Nanobody mutations and their predicted effects on binding to ribosomal protein L34e

The target was 50S ribosomal protein L34e from Candidatus Bathyarchaeota archaeon.

Target sequence: MMGITIVEYWPKSRFKVPNPVCDLCSTPLTDFPAPVVIHPFDYIMMRFMGNRLVGGYIMRGGLAMCRKCFETVMKELREKGETIIER

Starting nanobody sequence: EVQLVESGGGLVQPGGSLRLSCAASGRTFLLYTMAWFRQAPGQEREFVAGISRSGDSTLYADSVRGRFTNSRDNSKNTLYLQMNSLRAEDTAVYYCAAEFRLFGPLTIRVSTIDYWGQGTLVTVSS

Backbone model:
Amino acid sequence: MMGITIVEYWPKSRFKVPNPVCDLCSTPLTDFPAPVVIHPFDYIMMRFMGNRLVGGYIMRGGLAMCRKCFETVMKELREKGETIIER
Amino acid sequence: EVQLVESGGGLVQPGGSLRLSCAASGRTFLLYTMAWFRQAPGQEREFVAGISRSGDSTLYADSVRGRFTNSRDNSKNTLYLQMNSLRAEDTAVYYCAAEFRLFGPLTIRVSTIDYWGQGTLVTVSS
Repeated sequence: MMGITIVEYWPKSRFKVPNPVCDLCSTPLTDFPAPVVIHPFDYIMMRFMGNRLVGGYIMRGGLAMCRKCFETVMKELREKGETIIER
Repeated sequence: EVQLVESGGGLVQPGGSLRLSCAASGRTFLLYTMAWFRQAPGQEREFVAGISRSGDSTLYADSVRGRFTNSRDNSKNTLYLQMNSLRAEDTAVYYCAAEFRLFGPLTIRVSTIDYWGQGTLVTVSS
């Protein structure tokens, strides 16, 4: 099975909240820029539609991760043969 | 990387109840969609119940809907299956299963399961 996953690294200032947390384990994010794992559909929406799609849509999904969760996720994605595109 | 160990199987009369547990160890349990499958002699493994990472979404095979309840306790790294109103056709080895899935709807198939337990036998017999 071939799939695509986008990884971006976001500075603290890009997050909407002052104390962002890992979306998987809720641990506060302390290392920036922090990894954000994004579905290809959401990535396309971000790239072509900016912060609006129809009547105020903003990107729905990216999973921000602490280092520990990110390491596990990357291992699982690689074992599944996922194509990882880092930006 | 994830080890799954089922328990709670046994012999029960028709109409009885059992509660199965699946203890997970290794990597972070929270990252996995979890499911129960079962296999009767001479049959393929069949889906019984599935549950999303958070536990907010559940899915049941038609044959068990209303009788079985799938749940998870992420603080204890444990998946549960409460089986009520048991019937002879529920006799099978029950398997705990885990799938790594970050995105998409709750869909669970044998071919997409990443980790399996060893199974626990449930026998429904008078």

All structures and outcomes here were computed, and none was checked by experiment.

1. The first mutant of the nanobody was Arg53Ser/Phe100Leu. Arg53, in CDR2, grazed target Leu24, while Phe100, in CDR3, lay against the target's helical Val73, Glu76, Leu77 and Lys80. The predicted call: far worse, so the starting design remained the parent. No reliable binding pose emerged. Leucine may have covered too little of the helix, although the two mutations were not separated.

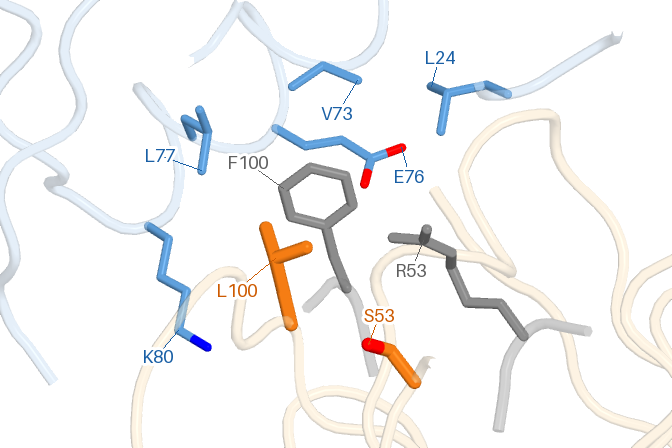
Arg53Ser/Phe100Leu, with old side chains in gray, new ones in orange, and target Leu24, Val73, Glu76, Leu77 and Lys80 in blue. These views use one predicted model apiece and draw its polar contacts as dashes; the text goes by what most predictions agree on, which may be fewer bonds.

2. Leu31Val/Ser54Lys changed a CDR1 leucine touching target Leu24 and Thr72, and a CDR2 serine with no lasting contact. With both in place, the target was predicted to be engaged better, and this mutant became the parent. Val31 kept both contacts, and Lys54 hydrogen-bonded to the backbone of target Asp23, plausibly helped by its longer reach. Binder Thr28 also gained a hydrogen bond to target Thr72.

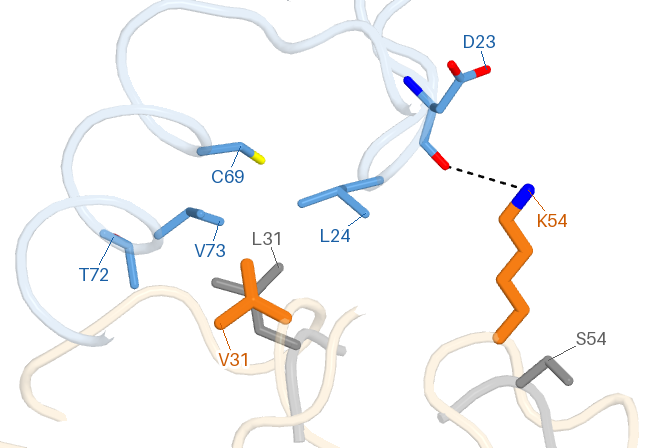
Leu31Val/Ser54Lys beside target Asp23, Leu24 and Thr72.

3. Leu30Ser/Val31Ile altered CDR1, where Leu30 touched target Leu24 and Cys25, and Val31 touched target Leu24 and Thr72. This binder was predicted to grip better and was carried forward. Ser30 retained target Cys25, while Ile31 added target Cys69 and Val73. Isoleucine's extra carbon may have filled the space beside the helix more snugly.

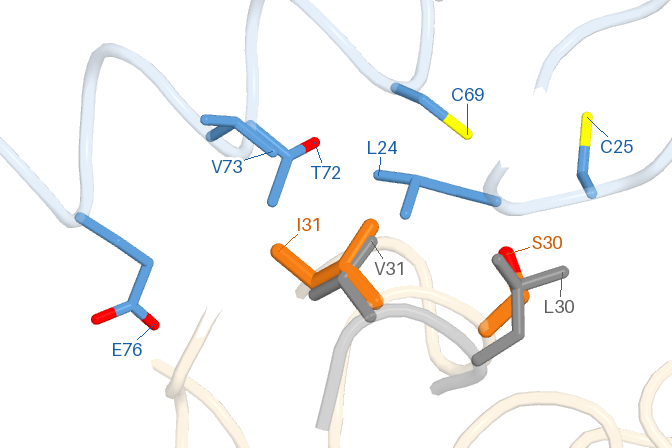
Leu30Ser/Val31Ile with target Leu24, Cys25, Cys69, Thr72 and Val73.

4. Leu102Trp replaced a CDR3 leucine nestled among target Leu63, Val73 and Leu77. The computed call: far worse than the parent. The mutant could not be placed with confidence, suggesting that this hydrophobic patch had no room for tryptophan's double ring.

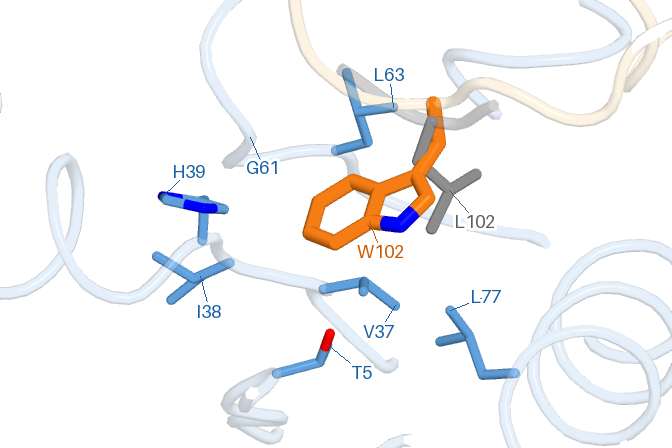
Leu102Trp near target Val37, His39, Leu63 and Leu77.

5. Ile31Phe/Tyr32Arg changed two CDR1 neighbors. Ile31 touched target Leu24, Cys69, Thr72 and Val73, and Tyr32 lay against target Glu76 and hydrogen-bonded to it. Predicted engagement was far worse than the parent's. Arg32 formed a salt bridge with target Glu76, but Phe31 missed target Val73, and binder Arg27 lost its salt bridges to target Glu76 and Glu79. The arginines may have competed, or the new ring may have displaced the loop.

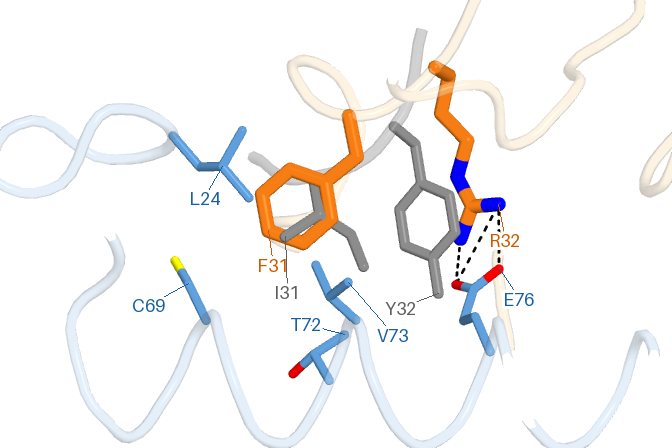
Ile31Phe/Tyr32Arg with target Leu24, Cys69, Thr72, Val73 and Glu76.

6. Ser30Met/Phe100Tyr replaced the serine beside target Cys25 and the ring covering target Val73, Glu76, Leu77 and Lys80. The modelled grip was far worse than the parent's, with no trustworthy pose. Tyrosine's hydroxyl may have been hard to bury against the helix, though methionine could also have contributed.

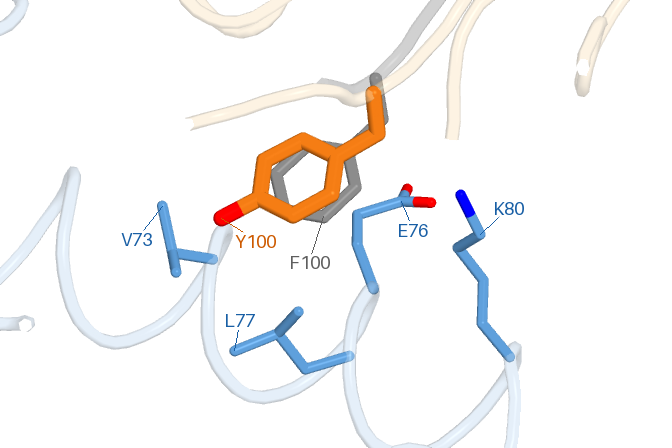
Phe100Tyr beside target Val73, Glu76, Leu77 and Lys80.

7. Arg53Pro/Phe103Leu changed an arginine now resting on target Leu24 and a CDR3 ring contacting target Val37, Ile38, His39 and Leu63. The predicted call: far worse than the parent. The complex had no dependable arrangement. Proline may have distorted CDR2, and leucine may have been too small to span the target's strands.

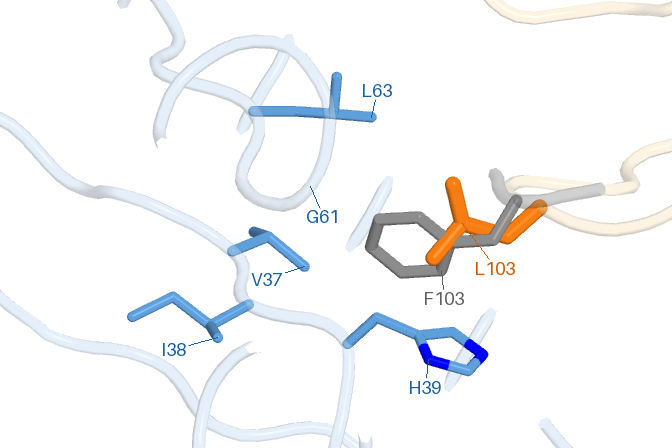
Phe103Leu with target Val37, Ile38, His39, Gly61 and Leu63.

8. Ile31Tyr/Arg53Leu altered two residues touching target Leu24, with Ile31 also meeting target Cys69, Thr72 and Val73. With these in place, the target was predicted to be engaged far worse than by the parent. No convincing pose was found. As in mutant 5, an aromatic ring at binder position 31 may have been too bulky, but neither ring was tested alone.

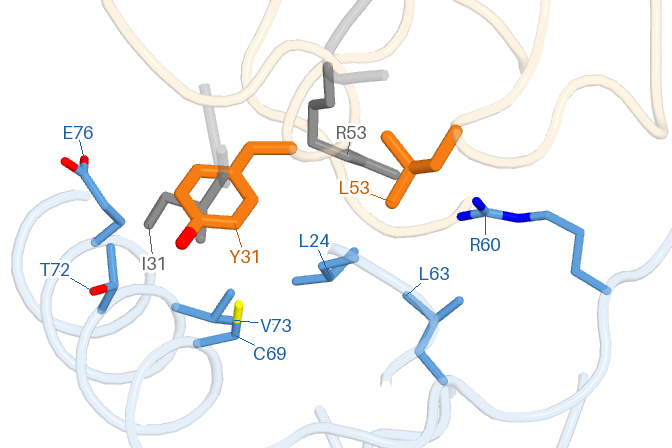
Ile31Tyr/Arg53Leu near target Leu24, Leu63, Cys69, Thr72 and Val73.

9. Ile31Leu/Lys54Ser exchanged the same isoleucine and the lysine bonded to the backbone of target Asp23. This binder was expected to grip worse than the parent. Leu31 missed target Val73, Ser54 made no lasting contact, and binder Thr28 and Ser30 let go of target Thr72 and Cys25, respectively. Both leucine's different branching and the missing backbone bond could have mattered.

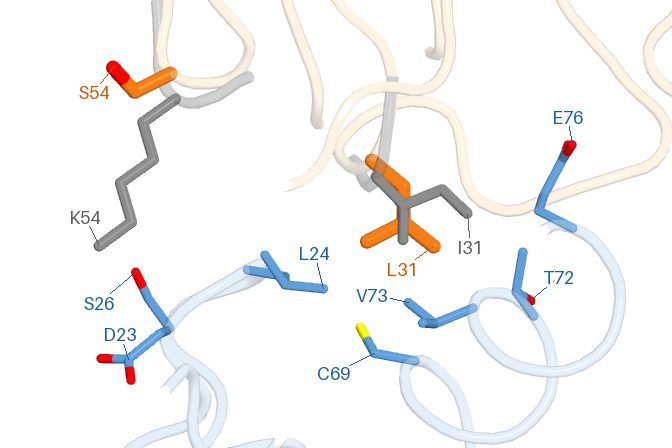
Ile31Leu/Lys54Ser with target Asp23, Leu24, Cys69, Thr72 and Val73.

10. Ser30Gly/Leu102Lys replaced the serine on target Cys25 and the leucine among target Leu63, Val73 and Leu77. The computed call: worse than the parent. The nanobody adopted a different pose, with Gly30 only brushing target Leu24 and Leu63, and Lys102 making a backbone hydrogen bond to target His39. The cost of burying a charge in a hydrophobic patch may have driven the shift.

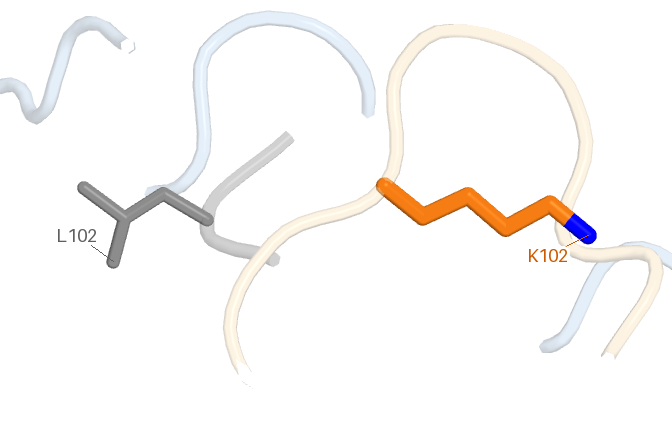
Leu102Lys, with the parent laid onto the new pose and no target residue close enough to draw.

11. Asp114Glu lengthened a CDR3 side chain that formed a salt bridge with target Lys80. With it in place, predicted engagement was worse than the parent's. The bridge survived, but Glu114 sat close to target Glu76, so repulsion between the two acids was the likely cost.

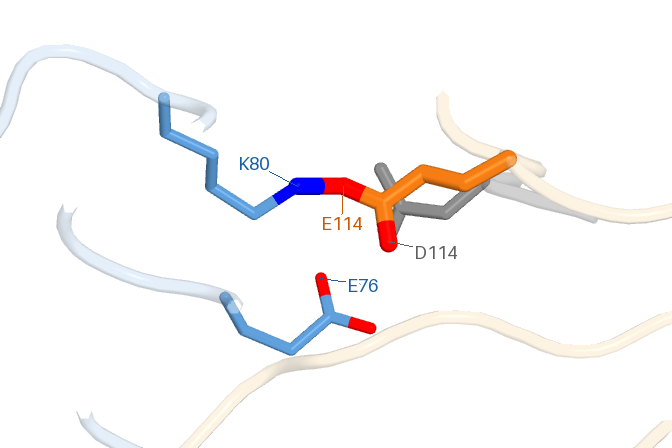
Asp114Glu beside target Glu76 and Lys80.

12. Leu102Phe/Leu106Pro changed two CDR3 leucines, the first touching target Leu63, Val73 and Leu77 and the second lacking a regular partner. This binder was predicted to grip far worse than the parent, and its placement was uncertain. The result echoed the apparent size limit seen with Leu102Trp, although proline could also have bent the loop.

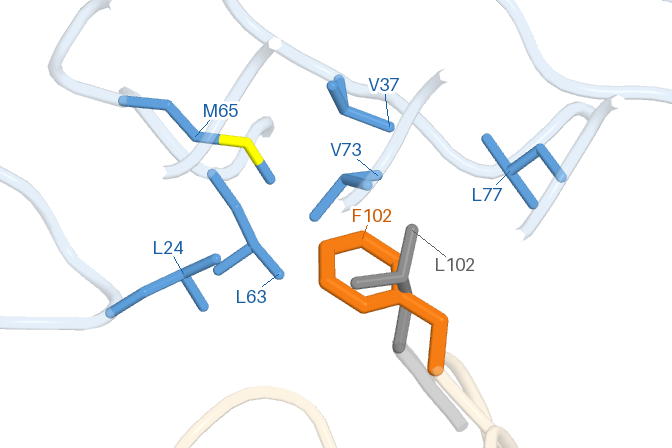
Leu102Phe among target Leu63, Met65, Val73 and Leu77.

13. Ile108Phe replaced a CDR3 residue with no persistent target contact. The predicted call: better, making this mutant the parent. Phe108 had no persistent contact either, so the contacts did not explain the gain. The ring might have steadied the loop within the nanobody.

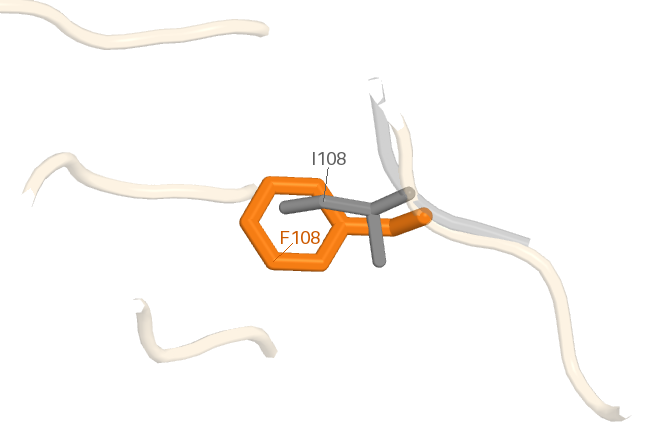
Ile108Phe, with no target residue near enough to show.

14. Arg27Ser/Tyr32Gln altered CDR1. Arg27 touched target Thr72 and formed salt bridges with target Glu76 and Glu79, while Tyr32 leaned on and hydrogen-bonded to that same Glu76. The target was predicted to be engaged far worse than by the parent. Gln32 kept the hydrogen bond, but Ser27 held nothing, and binder Thr28, Ser30 and Ile31 each lost an interaction. Removing the charge and the ring together probably loosened the whole loop.

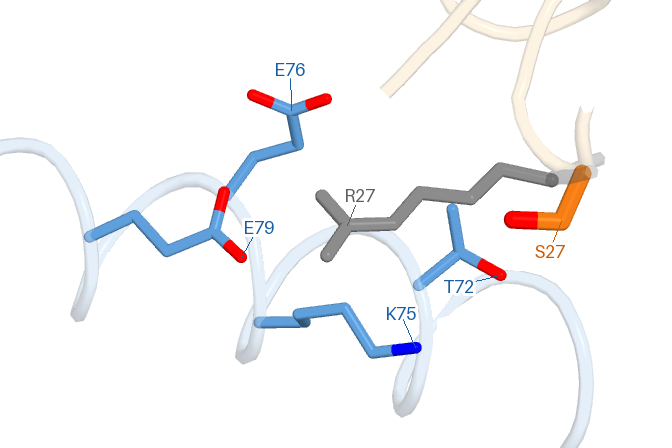
Arg27Ser with target Thr72, Lys75, Glu76 and Glu79.

15. Thr28Glu/Ile31Val changed the CDR1 threonine hydrogen-bonded to target Thr72 and the isoleucine against target Leu24, Cys69, Thr72 and Val73. The modelled grip was better, and this mutant became the parent. Glu28 lay along target Lys68, Cys69 and Thr72 and formed a salt bridge with that lysine, while Val31 gave up only target Leu24. The charge pair was a plausible source of the gain, though it was not isolated.

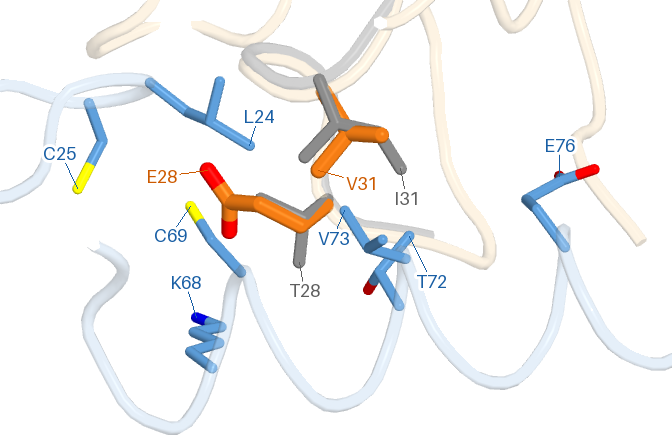
Thr28Glu/Ile31Val with target Leu24, Lys68, Cys69, Thr72 and Val73.

16. Phe103Thr replaced the ring spread across target Val37, Ile38, His39, Gly61 and Leu63. The computed call: far worse than the parent. No credible pose remained, probably because small, polar threonine could not cover this largely hydrophobic surface.

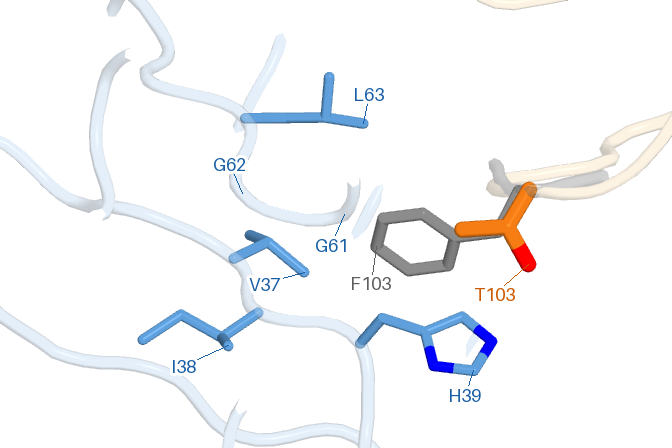
Phe103Thr laid onto the parent's pose, beside target Val37, Ile38, His39, Gly61 and Leu63.

17. Glu28Gln/Phe103Leu changed the glutamate paired with target Lys68 and the same ring on the target's strands. With both in place, predicted engagement was worse than the parent's. Gln28 still touched target Cys69 and Thr72, making a backbone hydrogen bond to the latter, but the salt bridge was gone. Leu103 reached only target His39. Either loss could have accounted for the decline.

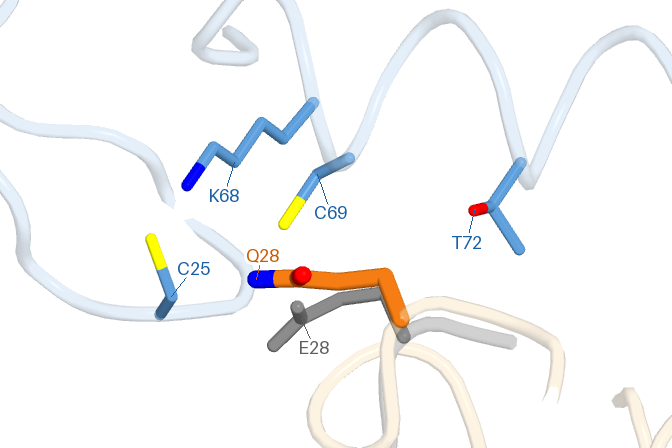
Glu28Gln near target Cys25, Lys68, Cys69 and Thr72.

The best design overall was mutant 15, which carried Thr28Glu/Leu30Ser/Leu31Val/Ser54Lys/Ile108Phe relative to the start. It was predicted to bind far better than the starting nanobody, and its interface was modelled with confidence.

Final sequence: EVQLVESGGGLVQPGGSLRLSCAASGREFSVYTMAWFRQAPGQEREFVAGISRKGDSTLYADSVRGRFTNSRDNSKNTLYLQMNSLRAEDTAVYYCAAEFRLFGPLTFRVSTIDYWGQGTLVTVSS

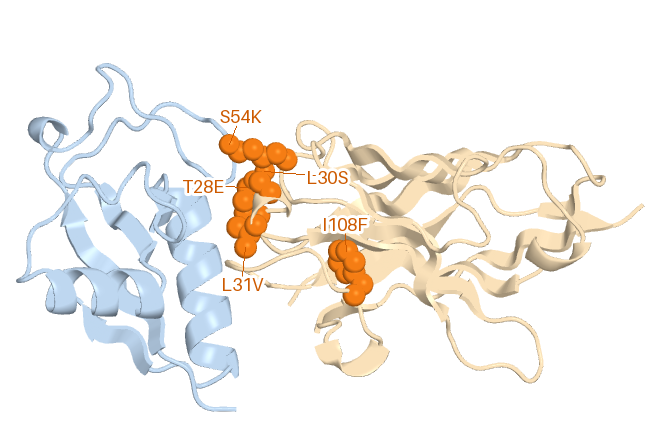
The final complex, with the target in pale blue, the nanobody in pale orange, and side chains differing from the start as orange spheres.

The predictions favored a binder with a closely fitted hydrophobic core in CDR3: Phe100 against the target's helix, Leu102 on target Leu63 and Val73, and Phe103 across the target's strands. Single mutations supported the choices at 102 and 103, whereas the evidence at 100 came from double mutants. In CDR1, the favored designs placed a compact, beta-branched valine or isoleucine at position 31 and serine at 30. Phe108 was also preferred, without an evident role in contact.

Around this core, the predictions favored complementary polar groups. Binder Arg27 paired with target Glu76 and Glu79, binder Glu28 with target Lys68, and the binder's short Asp114 with target Lys80. Binder Tyr32 and Tyr115 hydrogen-bonded to target Glu76, and binder Lys54 reached the backbone of target Asp23.

The clearest things to avoid in the binder were tryptophan at 102, a small polar residue at 103 and a longer acid at 114. With less certainty, the double mutants also argued against aromatic rings at 31, phenylalanine or lysine at 102, and replacing Arg27, Tyr32, Arg53 or Phe100.